Substitutions in a minibinder against ribosomal protein uL10

Target, bacterial large ribosomal subunit protein uL10: MITKQKKSELLEELREQWKNSAGLIFSDTQLLPSTAVAELRREVRKADLFHKVYKNTLIEKVAKEMGVTGLEKYLVGPTAITFAKEEAPVAAKVIADLAKKFPKKLALKAAISEGQVYDSAGANVLANIPSRQQLLGMIAYVLIAPVGSFARAVNAVKEQKEKAA

Starting binder, 73 residues: GSPKRPRLKYTLHPINGPYDEEITLERDEDNGIITVTVRIGKVKVRYRIKEKDFDVEKFIEALKKMGFEVEED

This is the structural model for those sequences.
């Protein structure tokens, strides 16, 4: 049961996080076992993200305040939001990687990046867009073999850095 | 029309692939900022990077070696 004061505090928190974020990733984490939830919390913390479950009615209210349309159809079932202050792909990648590790237990429902609403497929594509650091890393780790896509180029750079470490 | 400031703009595409992928590099001479736009299909992200921290020529060279072609606008 939420008091009127608690609801107001949650709305203000959601407003602040939304306003200060370049990206929002909407997911359903209700099927995750406790060990997977602990891993999610560690990965979110490592990436300096904010992650929290909100009632869909609160999310809809703040979305309207922010001028976002078309989000409501993705707010079916419990919703967790992962906020990225500077880079939407960072948050999308964290959630997408965990979804691969825990298939059918973590659902990526939607994303918002630069005011644009994306469905589940678009949110997964967003996870494949290189981060700022990955773009800079491409300059430093030039590969001989052509790769032909950003996802493969990013993965090749990551593998090369892991070998060097 | 009125003279406009020169802008450096490059668009890079993978040579082969079923994906509609694109990187656009735009120089904002007013601020010394390179705007890097990465697009895959309908999904687009813009990064604003200081020119001193982003070597455009080396980035273009790296992507060419990875199988991207470049278009200068």

The site was largely hydrophobic, built around target V125, I129, L135, M138, I139 and F150, with charges at E114 and R132. The binder covered it with several strands and one helix. Below, positions up to 73 belong to the binder and all higher ones to the target. Every structure and outcome was computed, and none was checked by experiment.

Candidate 1 made Y19Q, R39Y and K65Y in the starting binder, the initial working design, and gave a predicted loss. On the helix, Y65 kept the lysine's contact with target V142 and added L143 and A145, while the other two positions contributed little. R46 lost its backbone hydrogen bond to target E114, which may have outweighed the added packing.

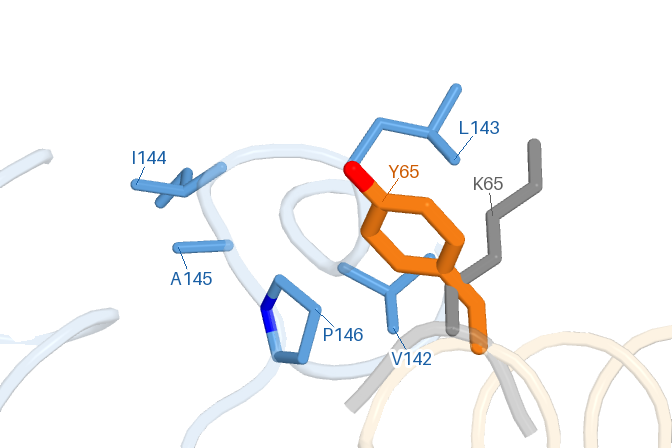
K65Y beside target V142, L143 and A145, with the old side chain gray, the new one orange and target residues blue. Dashes in these pictures mark polar contacts in a single prediction; a bond that most other predictions lack is treated as absent in the text.

Candidate 2 combined V43Q, Y47P, R48H and M66A, and predicted affinity decreased sharply. No reliable pose emerged. On strand 4, Y47 had lain against target R132 and L135 and hydrogen-bonded to the P130 backbone, while V43 and helix residue M66 had covered hydrophobic patches. Lost packing and a proline within a strand were both plausible causes.

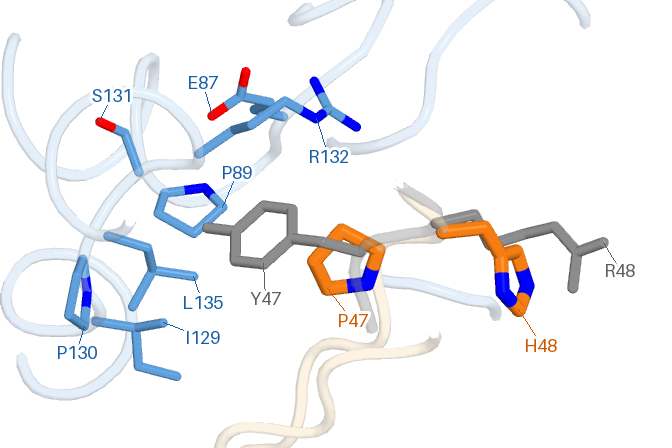
Y47P and R48H laid onto the earlier pose, near target P130, R132 and L135.

Candidate 3, with E21K, Y47V, F59L and F68M, produced a large predicted loss. Its placement was uncertain. Three aromatic rings had gone at once, including F59 against target L135 and I139 and F68 against S149 and F150, so no single substitution could be blamed.

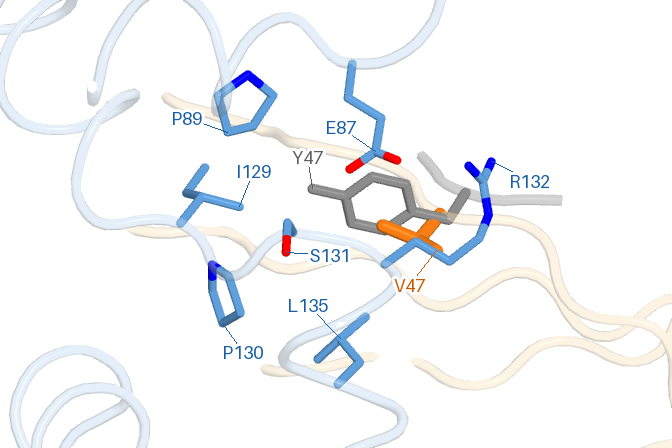
Y47V laid onto the earlier pose, near target E87, P130 and L135.

Candidate 4 carried E21K, R46E, Y47F and F68E. Predicted affinity fell steeply, and the complex could not be modelled with confidence. R46 had formed a salt bridge with target E114, which glutamate would be expected to repel. Y47F also removed a hydroxyl, and F68E put a charge where a ring had met target F150.

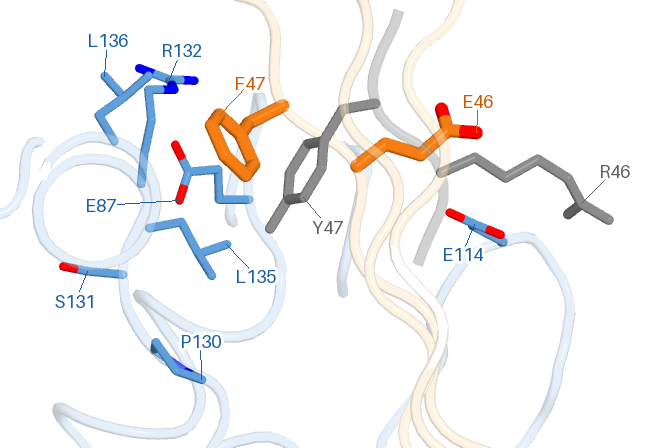
Y47F and R46E with target E114, P130 and R132.

In candidate 5, V43I, I49Y and G67M decreased predicted affinity. The binder shifted: Y49 reached target L136 and the R132 backbone, but I43 lacked the valine's contact with I129, and M67 found no lasting partner. M66 also lost its backbone bond to target V147, and F68 left F150. The bulkier side chains may have unseated these contacts.

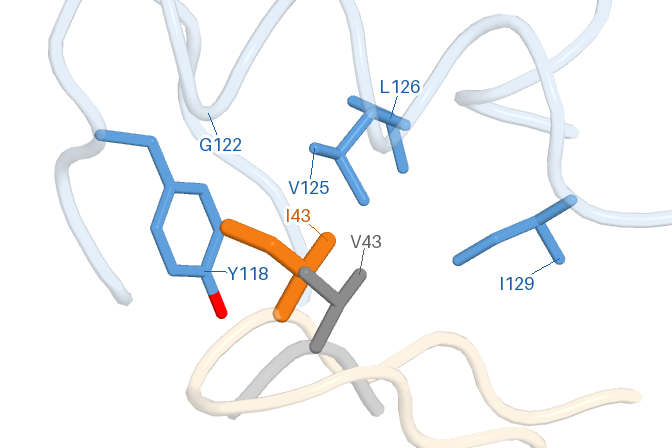
V43I among target Y118, G122, V125, L126 and I129.

Candidate 6 introduced H13R, D53E, L63M and K65R, for a predicted gain. The longer loop residue E53 formed a salt bridge with target R132, and M63 reached from the helix to F150. R65 only grazed target V142, R13 stayed off the interface, and M66 added L143. The new contacts offered a likely explanation, though none was isolated. All four substitutions entered the working design.

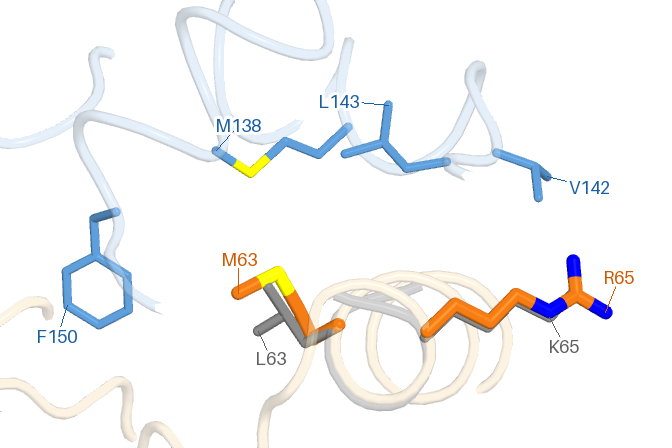
K65R and L63M with target M138, V142, L143 and F150.

With P14D, V43T, R46N and F59Y, candidate 7 showed a large predicted loss and no dependable pose. V43 had nestled among target V125, L126 and I129, and F59 against L135, M138 and I139. Hydroxyls were probably costly to bury in either place, and asparagine could not preserve the salt bridge to target E114.

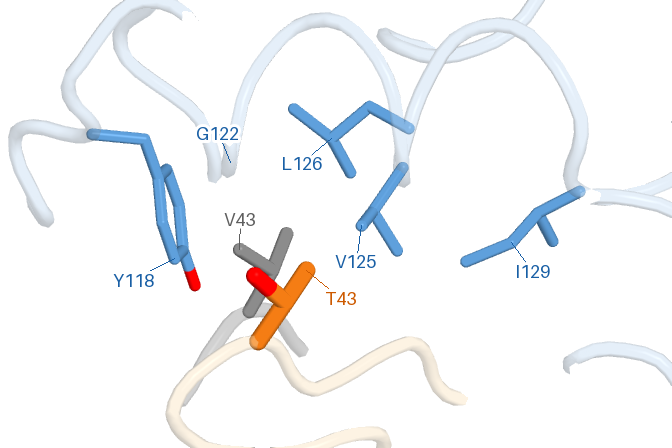
V43T with target Y118, V125, L126 and I129.

Candidate 8 made E21Q, T37I and K42P, and predicted affinity increased. On strand 2, Q21 kept the packing and hydrogen bond to target F150 but no longer leaned on S149. I37 made no stable contact, and loop residue P42 brushed target Y118 as lysine had. The contacts did not explain the gain, though a neutral amide might suit the surroundings of F150. This became the working design.

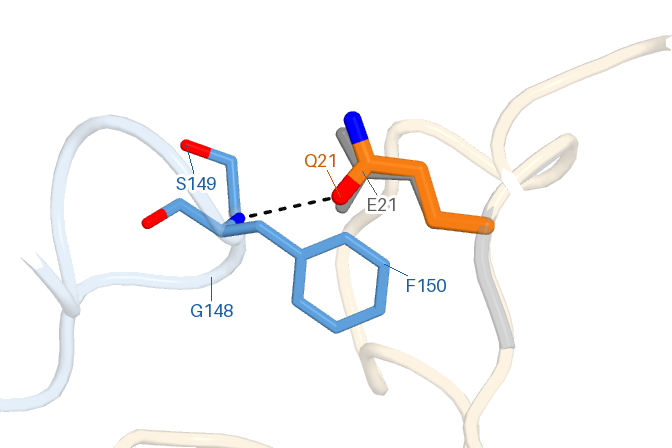
E21Q beside target G148, S149 and F150.

Candidate 9 brought together P14D, I49N, A62G and F68G. The predicted loss was large. Glycine at 68 gave up target S149 and F150, and in the shifted pose Q21 and I23 also stopped packing against F150. New hydrogen bonds, including one from N49 to target R132, apparently did not compensate.

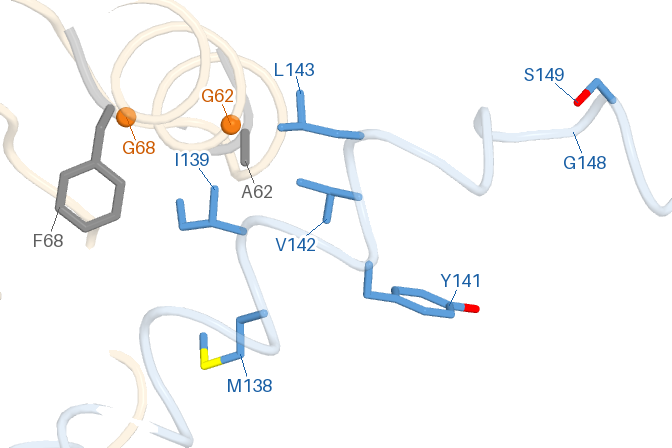
A62G and F68G with target M138, V142 and S149.

For candidate 10, P14K, I34V and D55P lowered predicted affinity. Loop residue P55 settled against target I139, which aspartate had only skimmed, while K14 and V34 had no consistent partners. However, K58 lost target I139, and Q21 and I23 lost their packing on F150, possibly the greater cost.

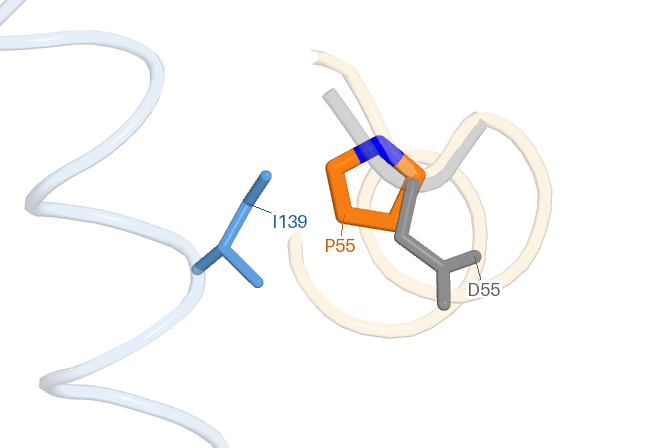
D55P beside target I139.

Candidate 11 contained P18G, R48K, E53R and F54L, and predicted affinity dropped markedly. R53 placed a positive charge near target R132, probably a repulsive pairing. L54 retained target I139 but not L136, and G18 gave up S149. K48 gained a backbone hydrogen bond to target R132, while I49 lost its packing there.

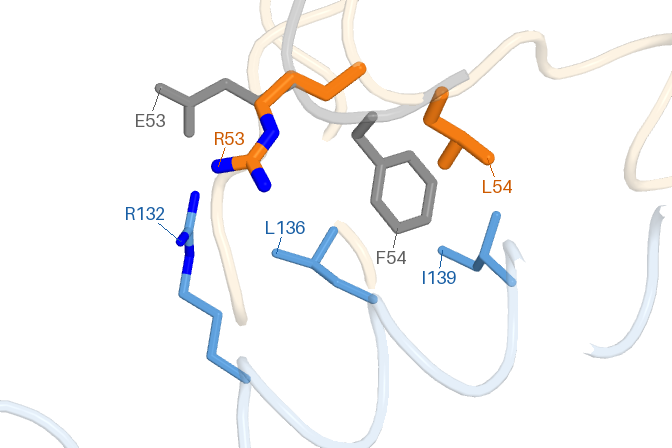
E53R and F54L with target R132, L136 and I139.

I23V, R39P, K44F and D55E gave candidate 12 a large predicted loss. Its position on the target was unresolved. Of the original residues, only I23 had made substantial contact, with target F150. Shortening it may have mattered, as may placing proline in strand 3 between the interface residues V38 and I40.

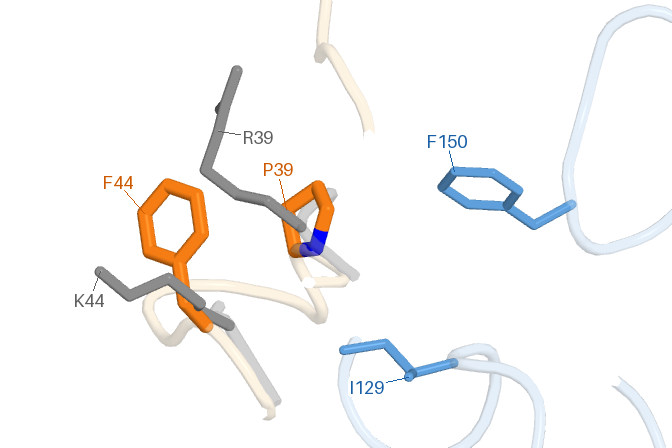
K44F and R39P laid onto the earlier pose, near target I129 and F150.

Candidate 13 carried P18M, I40N, Y47E and K58A, and predicted affinity decreased greatly, with no trustworthy pose. I40 had rested on target V125, N128, I129 and F150, a mostly nonpolar patch likely to disfavor asparagine. Y47E exchanged a ring for a negative charge at a position that had adjoined target E87.

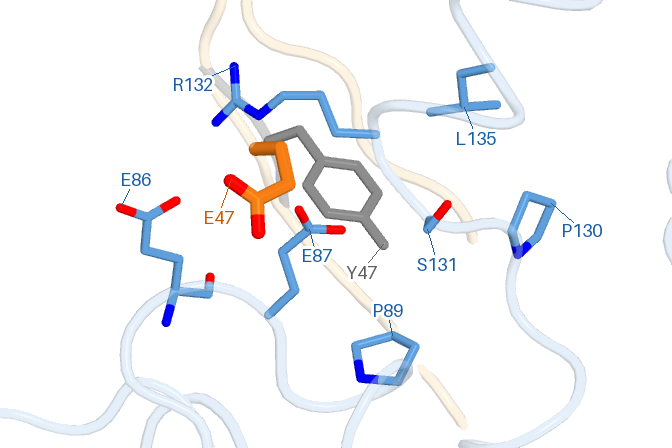
Y47E laid onto the earlier pose, near target E86, E87 and R132.

Candidate 14, comprising Y47F, F59I, M63Q and R65E, returned a large predicted loss. The binder could not be placed reliably. Removing the Y47 hydroxyl may have cost the bond to target P130, but the three helix substitutions also altered the face that had covered L135, M138, I139 and V142.

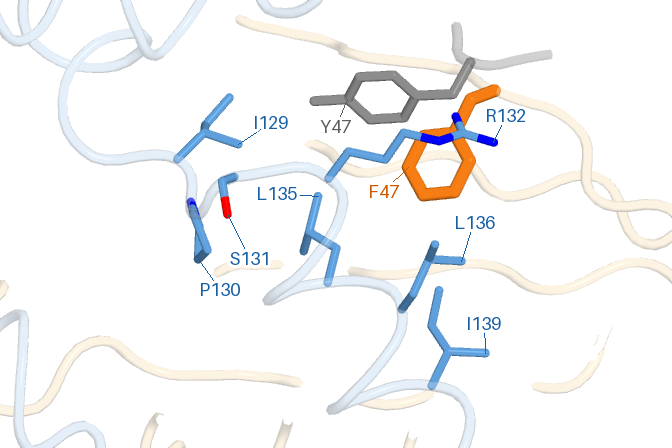
Y47F with target P130, S131, R132 and L135.

In candidate 15, R7H, L8S and F54L sharply decreased predicted affinity. Positions 7 and 8 lay off the interface before and after. L54 again failed to reach target L136, and the binder moved, losing packing from Q21 and I23 to F150 and from I49 to R132. This pointed to the F54 ring, although the other substitutions could have affected the fold.

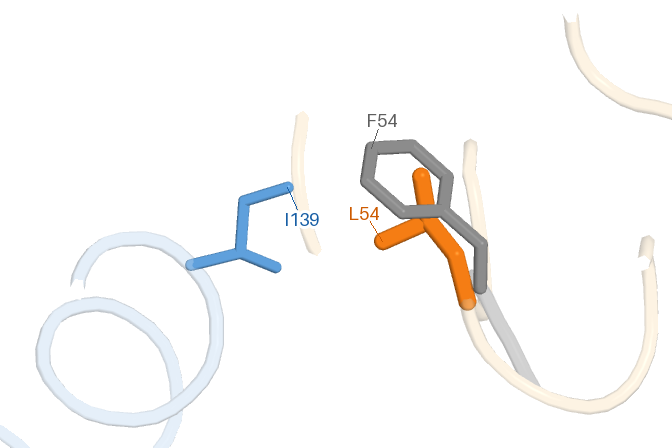
F54L beside target I139, with the old binder laid onto the new pose.

Candidate 16 combined Y47H, F59L and F68Q, for a large predicted loss. No convincing complex was modelled. Smaller or more polar side chains had replaced three rings that covered target L135, I139 and F150, probably weakening several parts of the interface together.

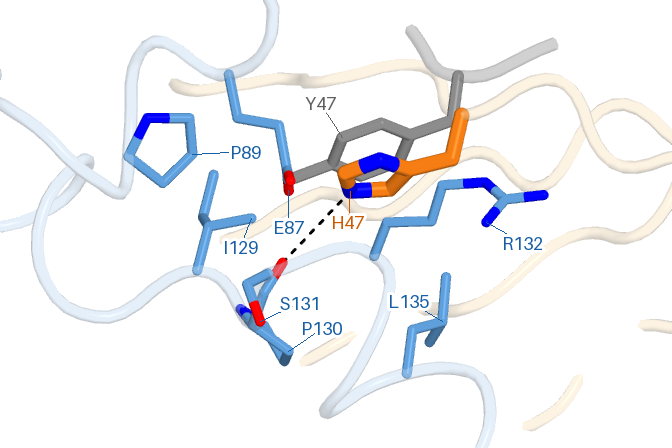
Y47H with target E87, P130, R132 and L135.

Candidate 17 made G17Q, I49A and F59L. Predicted affinity fell far, and the pose was indeterminate. G17 had only brushed target G148, whereas I49 had lain along R132 and F59 against L135, M138 and I139. Trimming those two side chains was a plausible cause, though the loop may also have needed glycine.

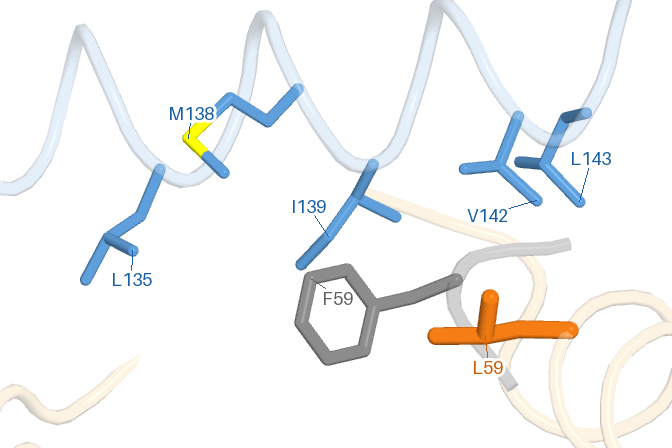
F59L with target L135, M138 and I139.

The best design was candidate 8, a large predicted gain over the start, carrying H13R, E21Q, T37I, K42P, D53E, L63M and K65R. Its modelled interface was confident, but it retained neither the E53 salt bridge nor the M63 contact with target F150, leaving the reason for candidate 6's gain uncertain.

Final binder: GSPKRPRLKYTLRPINGPYDQEITLERDEDNGIITVIVRIGPVKVRYRIKEKEFDVEKFIEAMKRMGFEVEED

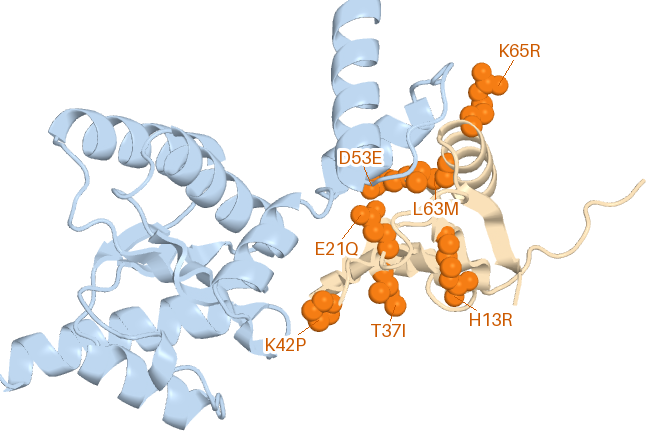
The final complex, with the target pale blue, the binder pale orange and side chains that differ from the start as orange spheres.

Because substitutions always came in groups, the preferences at single positions remained inferences. The predictions favored a binder with four aromatic anchors: Y47 by target P130 and R132, F54 on L136 and I139, F59 on L135, M138 and I139, and F68 on S149 and F150. Every candidate that replaced one showed a large predicted loss. Around them, the favored design kept compact hydrophobic residues at 38, 40, 43 and 45 against target I129, I49 along R132, and M66 on M138, with its backbone bonded to V147 and G148. It paired R46 with target E114 and held Q21 and I23 against F150.

The predictions disfavored shrinking the aromatic anchors, adding polar groups to the hydrophobic patches, placing proline within the interface strands, and setting like charges beside target E114 or R132. They favored preserving the packing around target F150 over gaining new contacts at its expense.